Client: The target is very short patch repair endonuclease from Alphaproteobacteria: MADTLDKQQRSALMSRIGPSNSKPEMAVRSCLHGLGFRFGLHNSRLLGTPDIVLRKHKTLVFVHGCFWHRHTGCRKATSPKTRVEFWQDKFLANVRRDRRVRRKLRADGWRVITVWECQTVERDRLIKLLARHLSFNRN

The starting nanobody, numbered sequentially like the target, is: QVQLQESGGGLVQPGGSLRLSCAASGTTIRFDSLGWYRQAPGKERELVASIFVKSYTVYAESVEGRFTISRDNVKNTLYLQMNSLKPEDTAMYYCRDYESDSWGQGTQVTVSS

This is the structural model for those sequences.
């Protein structure tokens, strides 16, 4: 077999783009629809290419994989046991980029919501999370 | 843009009840996702309760079990039934339509002996 590990690591590096229409993303879209919201998808003209755009509410939703985006305290944010320094550098870069993207979007007047993949497993909990975020007001 | 007008506020003793109403007017086509907020003097406006499509509701912890949000889609009216009122419920109460992000002008609720 060709160097499958390098291919998988290359695919993981491209995770900053993220797979569109992933199961976590579809769960979030389903819940937003159930709450009565209209939204657009994957706006590449916005920094970070948010997964979901609630334009009428000036709100962006990022659906983050816990492993790639380093969800603190999450069981899914495991650490690879090989090439440790390489992965630590990539994770650090992801975290810093995510923070910078959120900060810049918020400076442009957007409200930015992050939903972690582990938060999308149970629909009832996901609905409550989204409803609370969407009930808050930027006064 | 939808226009919202709250009513039903007033002075009530602790333990008492009030029912707030929020009437929508203008060219509203939907009255699906709505909320009640309140603002006490010197504090920021805070969520009290929300109601969404299919009557899914969310309550602030401080009012859960005492307040009930509801709506009448025929009359385009949002309600807040407030029971077991406490002095800390004293505030200006506002309704909000989430789709248009419209706010009413508010109705005062004062809970004191």
């Amino acid at each position: 077999m060709a160097d499958t590990l390098d291919k998988q690591q290359r695919s993981a590096l491209m995770s900053r783009i993220g797979p569109s229409n992933s199961k976590p993303e579809m769960a979030v879209r389903s819940c937003l629809h159930g709450l009565g919201f209209r939204f657009g998808l994957h706006n590449s003209r916005l920094l970070g290419t948010p997964d979901i755009v609630l334009r009428k509410h000036k709100t962006l939703v990022f659906v983050h994989g816990c492993f790639w985006h380093r969800h603190t305290g999450c069981r899914k944010a495991t650490s690879p046991k090989t090439r440790v320094e390489f992965w630590q550098d990539k994770f650090l870069a992801n975290v810093r980029r995510d923070r910078r993207v959120r900060r810049k979007l918020r400076a442009d007047g957007w409200r930015v919501i992050t939903v972690w993949e582990c938060q999308t497993v149970e629909r009832d909990r996901l609905i409550k999370l989204l409803a609370r975020h969407l009930s808050f007001n930027r006064n | 843009q939808v226009q919202l007008q709250e009513s039903g506020g007033g002075l009530v003793q602790p333990g008492g009840s009030l029912r707030l109403s929020c009437a929508a007017s203008g060219t509203t086509i939907r009255f699906d996702s709505l909320g009640w907020y309140r603002q006490a003097p010197g504090k920021e406006r805070e969520l009290v309760a929300s109601i969404f499509v299919k009557s899914y509701t969310v309550y602030a912890e401080s009012v859960e079990g005492r307040f009930t949000i509801s709506r009448d889609n025929v009359k385009n009216t949002l309600y807040l039934q407030m029971n077991s009122l406490k002095p800390e419920d004293t505030a200006m109460y506002y309704c909000r339509d989430y789709e248009s992000d419209s706010w009413g002008q508010g109705t005062q609720v004062t809970v004191s002996s």

Consultant: Every structure and binding outcome here comes from computational prediction, not from experimental measurement.

Client: The first trial changes the nanobody's S to P at position 50 and D to P at position 101. What happens?

Consultant: The pair is expected to hurt. S50 in CDR2 hydrogen-bonds to target S135, which proline's side chain cannot do, while D101 has no steady contact. Losing that bond may matter, but the variant's placement is uncertain.

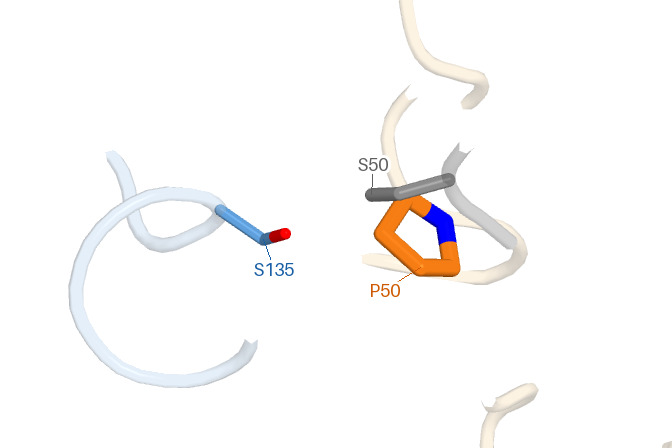
S to P at position 50 beside target S135, overlaid on the parent pose, with old side chains gray, new ones orange and target residues blue. Throughout, dashed lines are the polar contacts of just the one model drawn; the discussion ignores those that don't recur across predictions.

Client: What about S to M at position 50, F to D at 52, V to W at 58 and Y to F at 98?

Consultant: Predicted affinity falls. The parent's F52 rests against target L35, F37 and A131, a greasy patch probably unsuited to aspartate. The hydroxyl at 50 also disappears, but with no reliable pose the four edits cannot be separated.

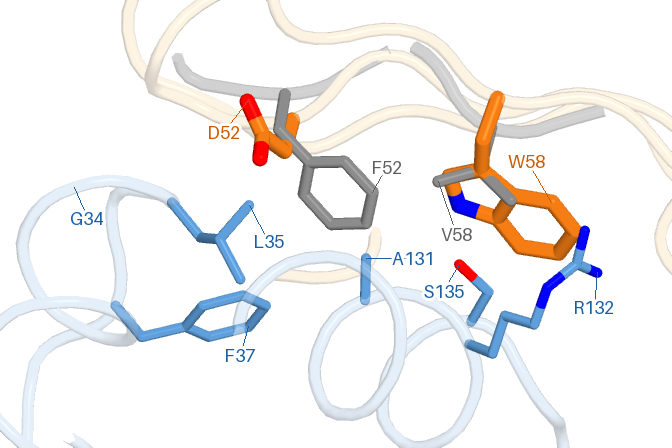
F to D at position 52 and V to W at 58, overlaid near target L35, F37, A131 and R132.

Client: And E to A at position 99 alone?

Consultant: It is predicted to bind worse, and its pose is unresolved. E99 in CDR3 only grazes target R38, K56 and H57. Attraction to that basic area might contribute, though such light contacts explain little.

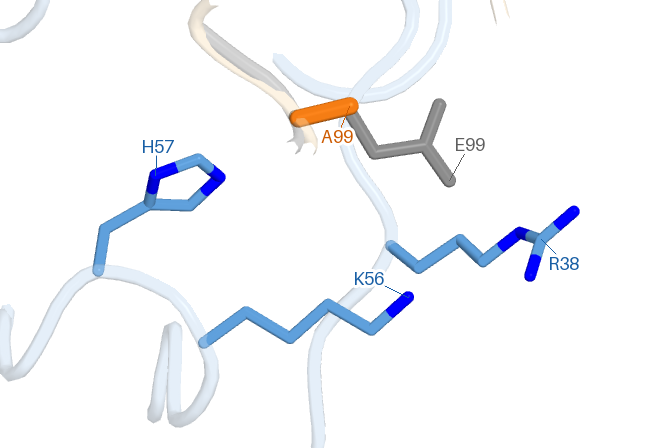
E to A at position 99, overlaid near target R38, K56 and H57.

Client: How does V to P at position 53 fare?

Consultant: It is expected to help, and joins the parent sequence. Valine touches target L35 and G36, whereas proline keeps only L35. The contacts do not explain the gain; proline may stiffen CDR2 in a useful shape.

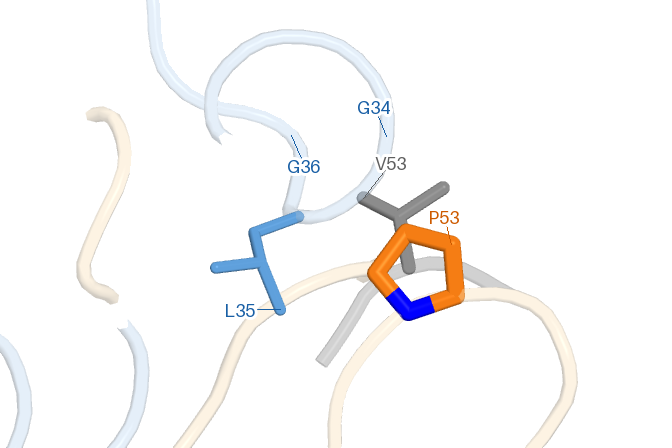
V to P at position 53 beside target G34, L35 and G36.

Client: Next is S to A at position 33, F to W at 52, Y to R at 56 and R to Y at 96.

Consultant: Predicted affinity falls sharply, with no dependable pose. Alanine cannot keep S33's hydrogen bond to the backbone of target L35. Tryptophan may crowd the patch, and arginine replaces a ring lying on target I127 and K128, possibly repelling that lysine.

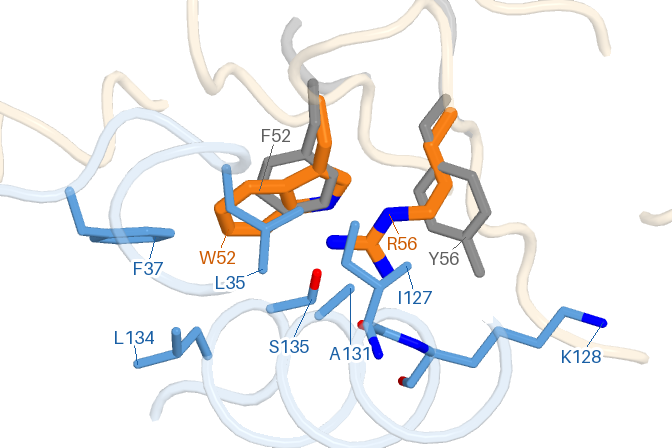
F to W at position 52 and Y to R at 56, overlaid near target L35, F37, I127 and K128.

Client: Suppose we take R to Q at position 30, S to M at 33, F to W at 52 and Y to F at 98?

Consultant: That is predicted to diminish binding. Glutamine removes a positive charge near target R38, which sounds useful, but S33's hydroxyl and F52's fit change too. The binding arrangement is too uncertain to assign blame.

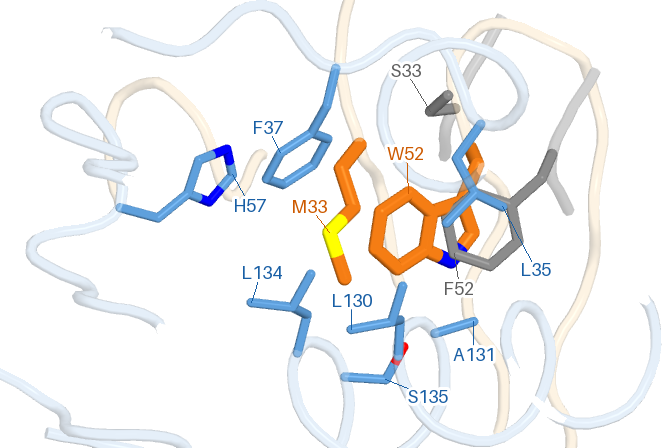
F to W at position 52 and S to M at 33, with target L35, F37, H57 and A131.

Client: What of S to F at position 33, F to W at 52, Y to M at 56 and V to N at 58?

Consultant: These are expected to hurt badly. Positions 52 and 56 in CDR2 both lie against a target helix, so reshaping them together may spoil the fit. No convincing pose emerges to check that.

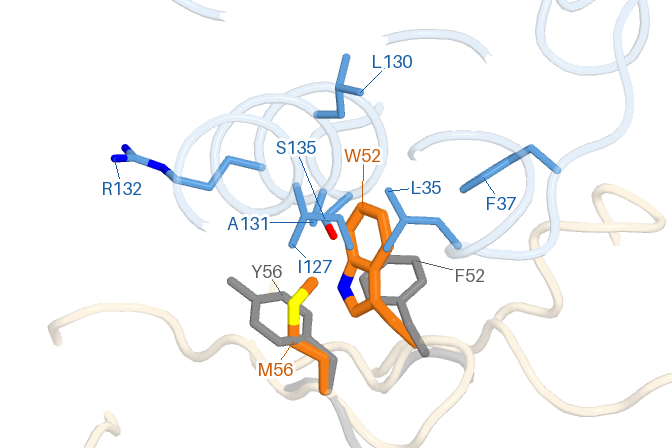
F to W at position 52 and Y to M at 56, overlaid near target L35, F37, I127 and A131.

Client: And S to N at position 33, F to M at 52, Y to G at 56 and R to S at 96?

Consultant: The variant is predicted to bind far worse and cannot be placed reliably. Methionine is hydrophobic but lacks a flat ring, and glycine leaves no side chain to cover target I127. Lost packing is a plausible cause.

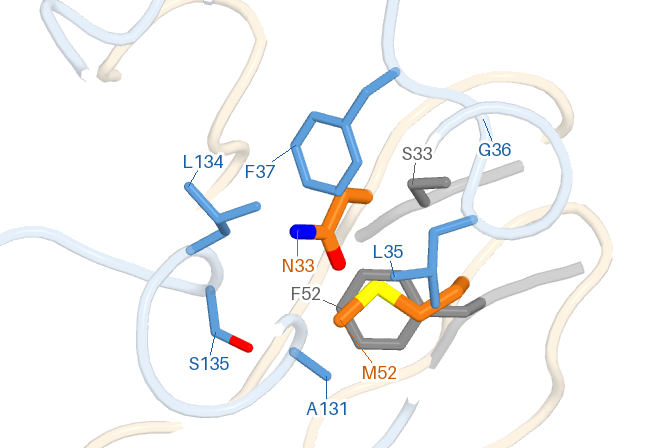
F to M at position 52 and S to N at 33, with target L35, G36, F37 and A131.

Client: What does F to K at position 52 do by itself?

Consultant: Predicted affinity drops steeply, and no clear pose remains. This isolates position 52: its ring covers target L35, F37 and A131, which offer a charged lysine little compensation for shedding water.

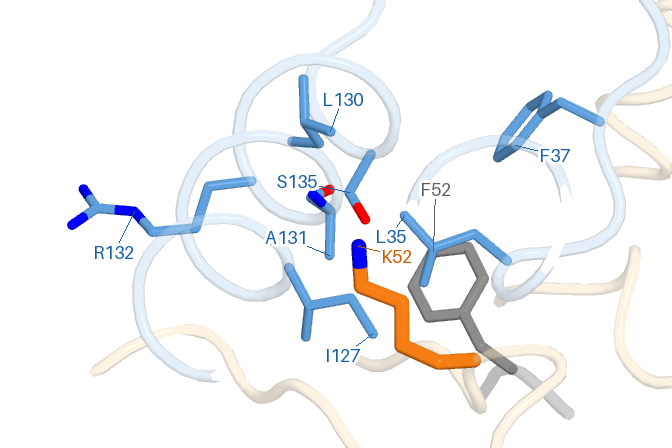
F to K at position 52, overlaid near target L35, F37 and A131.

Client: How about Y to E at position 56 with R to Y at 96?

Consultant: They are expected to hurt greatly, leaving the placement doubtful. Glutamate might attract target K128, but covers I127 poorly. R96 only brushes the target, making Y56's loss the likelier cause, though it is not isolated.

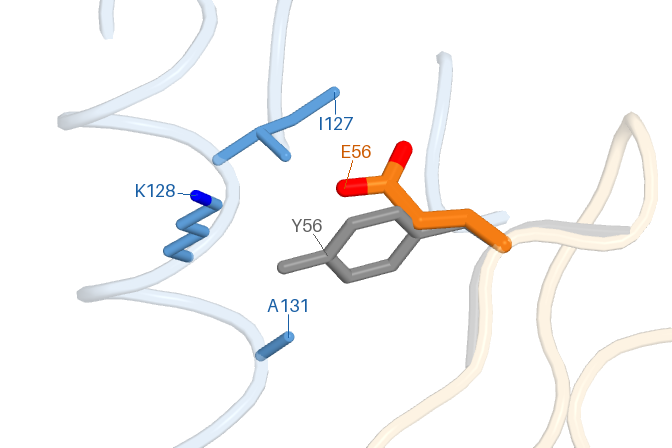
Y to E at position 56, overlaid near target I127, K128 and A131.

Client: Now F to D at position 31 and V to L at 58?

Consultant: Predicted affinity rises greatly, and both enter the parent sequence. V58 scarcely reaches target A131 and R132; the longer leucine settles against both and K128. Position 31 in CDR1 makes no steady contact either way, but could act indirectly.

The pose also shifts. The nanobody's F52 gains target L134, and its K54 forms a backbone-to-backbone hydrogen bond with L35, which S33 and P53 release. Its R30 no longer sits close to the like-charged target R38.

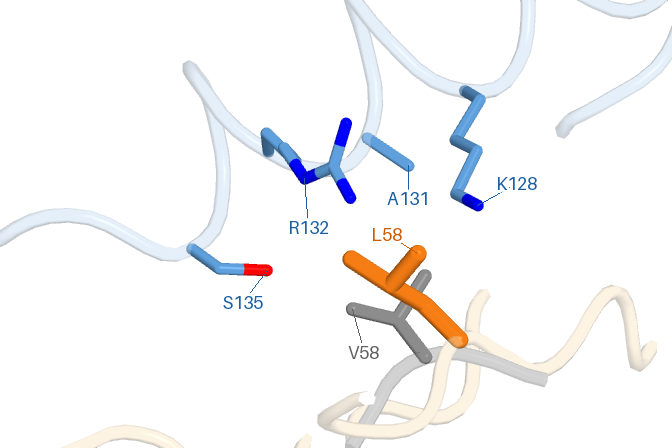
V to L at position 58 beside target K128, A131 and R132.

Client: What follows from F to H at position 52 and L to F at 58?

Consultant: The design is predicted to bind much worse, without a trustworthy pose. Histidine keeps a ring but brings polarity to the hydrophobic patch, while phenylalanine may be too bulky where leucine meets the target helix.

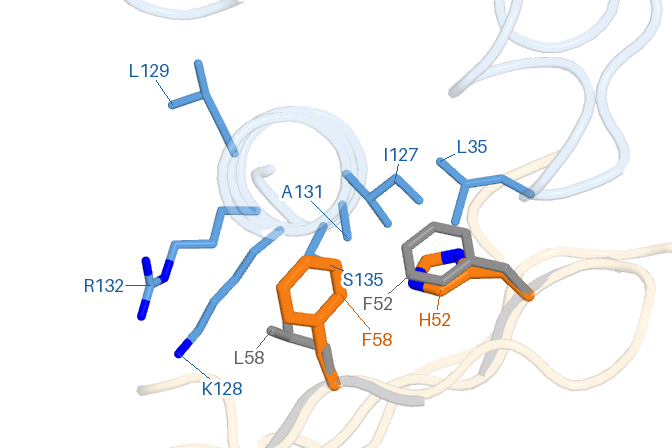
F to H at position 52 and L to F at 58, overlaid near target L35, K128, A131 and R132.

Client: And S to P at position 33, S to G at 55, Y to D at 98 and E to A at 99?

Consultant: Together they are predicted to boost binding, and all are carried forward. P33 nestles against target F37 and H57, which serine only skimmed. D98 trades tyrosine's packing on L134 and S135 for a hydrogen bond to H57 and a salt bridge with R111.

Position 55 stays clear of the target. A99 keeps the contact with target K56 and backbone hydrogen bond to R138 that E99 makes in this parent. That edit is unfavorable alone earlier, so context may matter, and no single edit earns the credit.

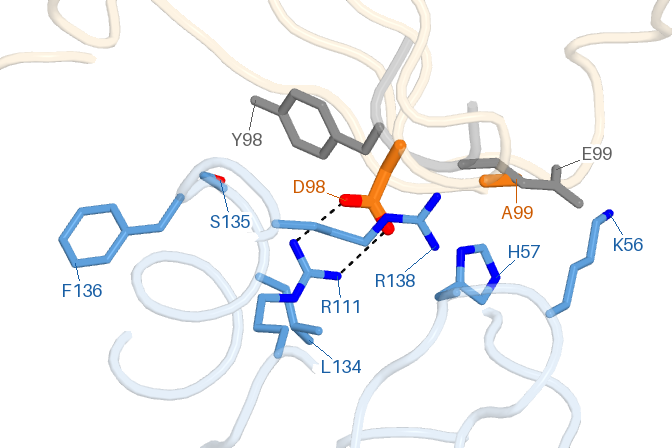
Y to D at position 98 and E to A at 99, with target K56, H57, R111 and R138.

Client: What about D to E at position 32 and D to F at 98?

Consultant: Predicted affinity is about unchanged, so the parent sequence stays. Either acid at 32 pairs with target K56. F98 gives up the bonds to H57 and R111 but packs against L134 and S135, suggesting that either chemistry can serve here.

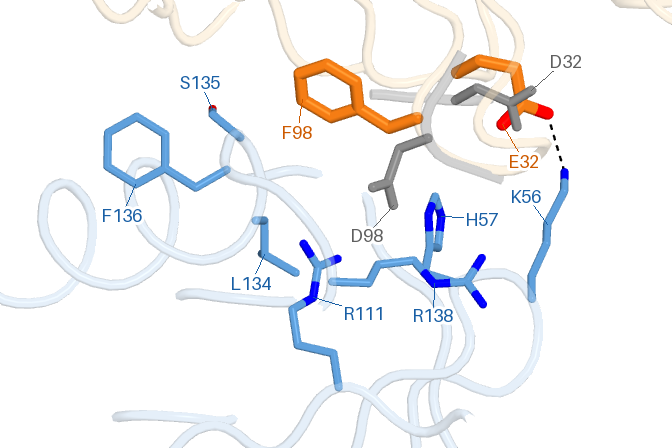
D to F at position 98 and D to E at 32, with target K56, H57, R111, L134 and S135.

Client: Then D to T at position 32, F to L at 52, L to F at 58 and D to F at 101?

Consultant: These are predicted to diminish binding severely. Threonine cannot form the salt bridge to target K56, both hydrophobic contacts change shape, and an acid beside R138 disappears. With the pose uncertain, any could contribute.

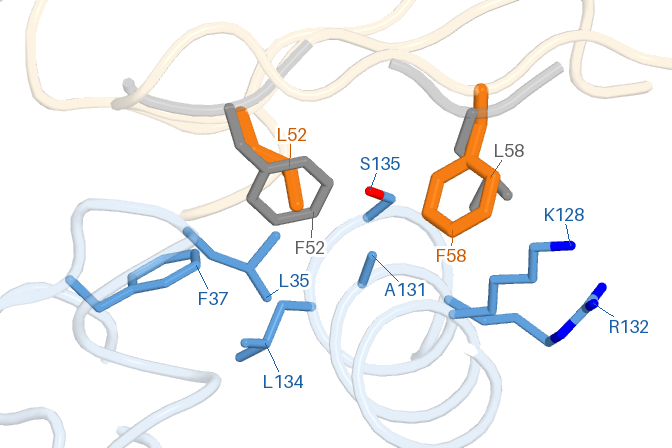
F to L at position 52 and L to F at 58, with target L35, F37, A131 and R132.

Client: And D to E at position 101?

Consultant: It is expected to make little difference and is not kept. The longer acid adds a salt bridge to target R138, but the nanobody's A99 loses its backbone hydrogen bond to that residue, perhaps canceling the gain.

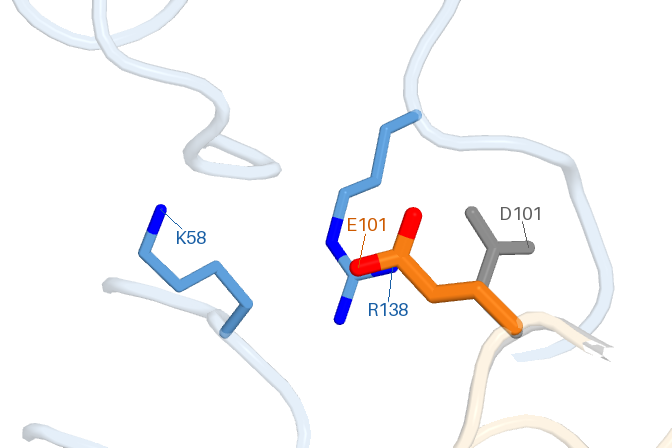
D to E at position 101, with target K58 and R138.

Client: Which design comes out best overall?

Consultant: The parent sequence from trial 13, predicted to bind far better than the start, with a confidently modelled interface: QVQLQESGGGLVQPGGSLRLSCAASGTTIRDDPLGWYRQAPGKERELVASIFPKGYTLYAESVEGRFTISRDNVKNTLYLQMNSLKPEDTAMYYCRDDASDSWGQGTQVTVSS

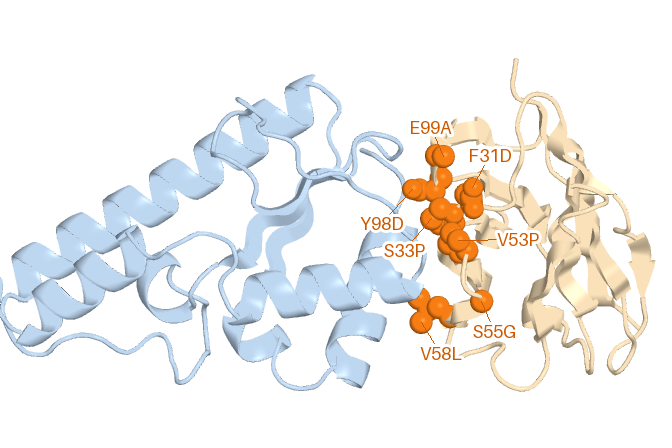
The final complex, with the target pale blue, the nanobody pale orange and side chains that differ from the start as orange spheres.

Client: So what does this target want from a binder?

Consultant: The predictions favor a hydrophobic CDR2 face: F52 on target L35, F37, A131 and L134, Y56 on I127, and L58 along K128 to R132. They also favor proline at 53, and retain S50's hydrogen bond to target S135.

Around that core, the favored design has P33 against target F37 and H57, and an acid at 32 facing K56. Position 98 accepts an acid or an aromatic ring, and 101 either acid.

The predictions disfavor replacing F52, most clearly with lysine. Replacing S50 or Y56, or putting an aromatic ring at 58, also looks risky, although that evidence comes only from combined edits.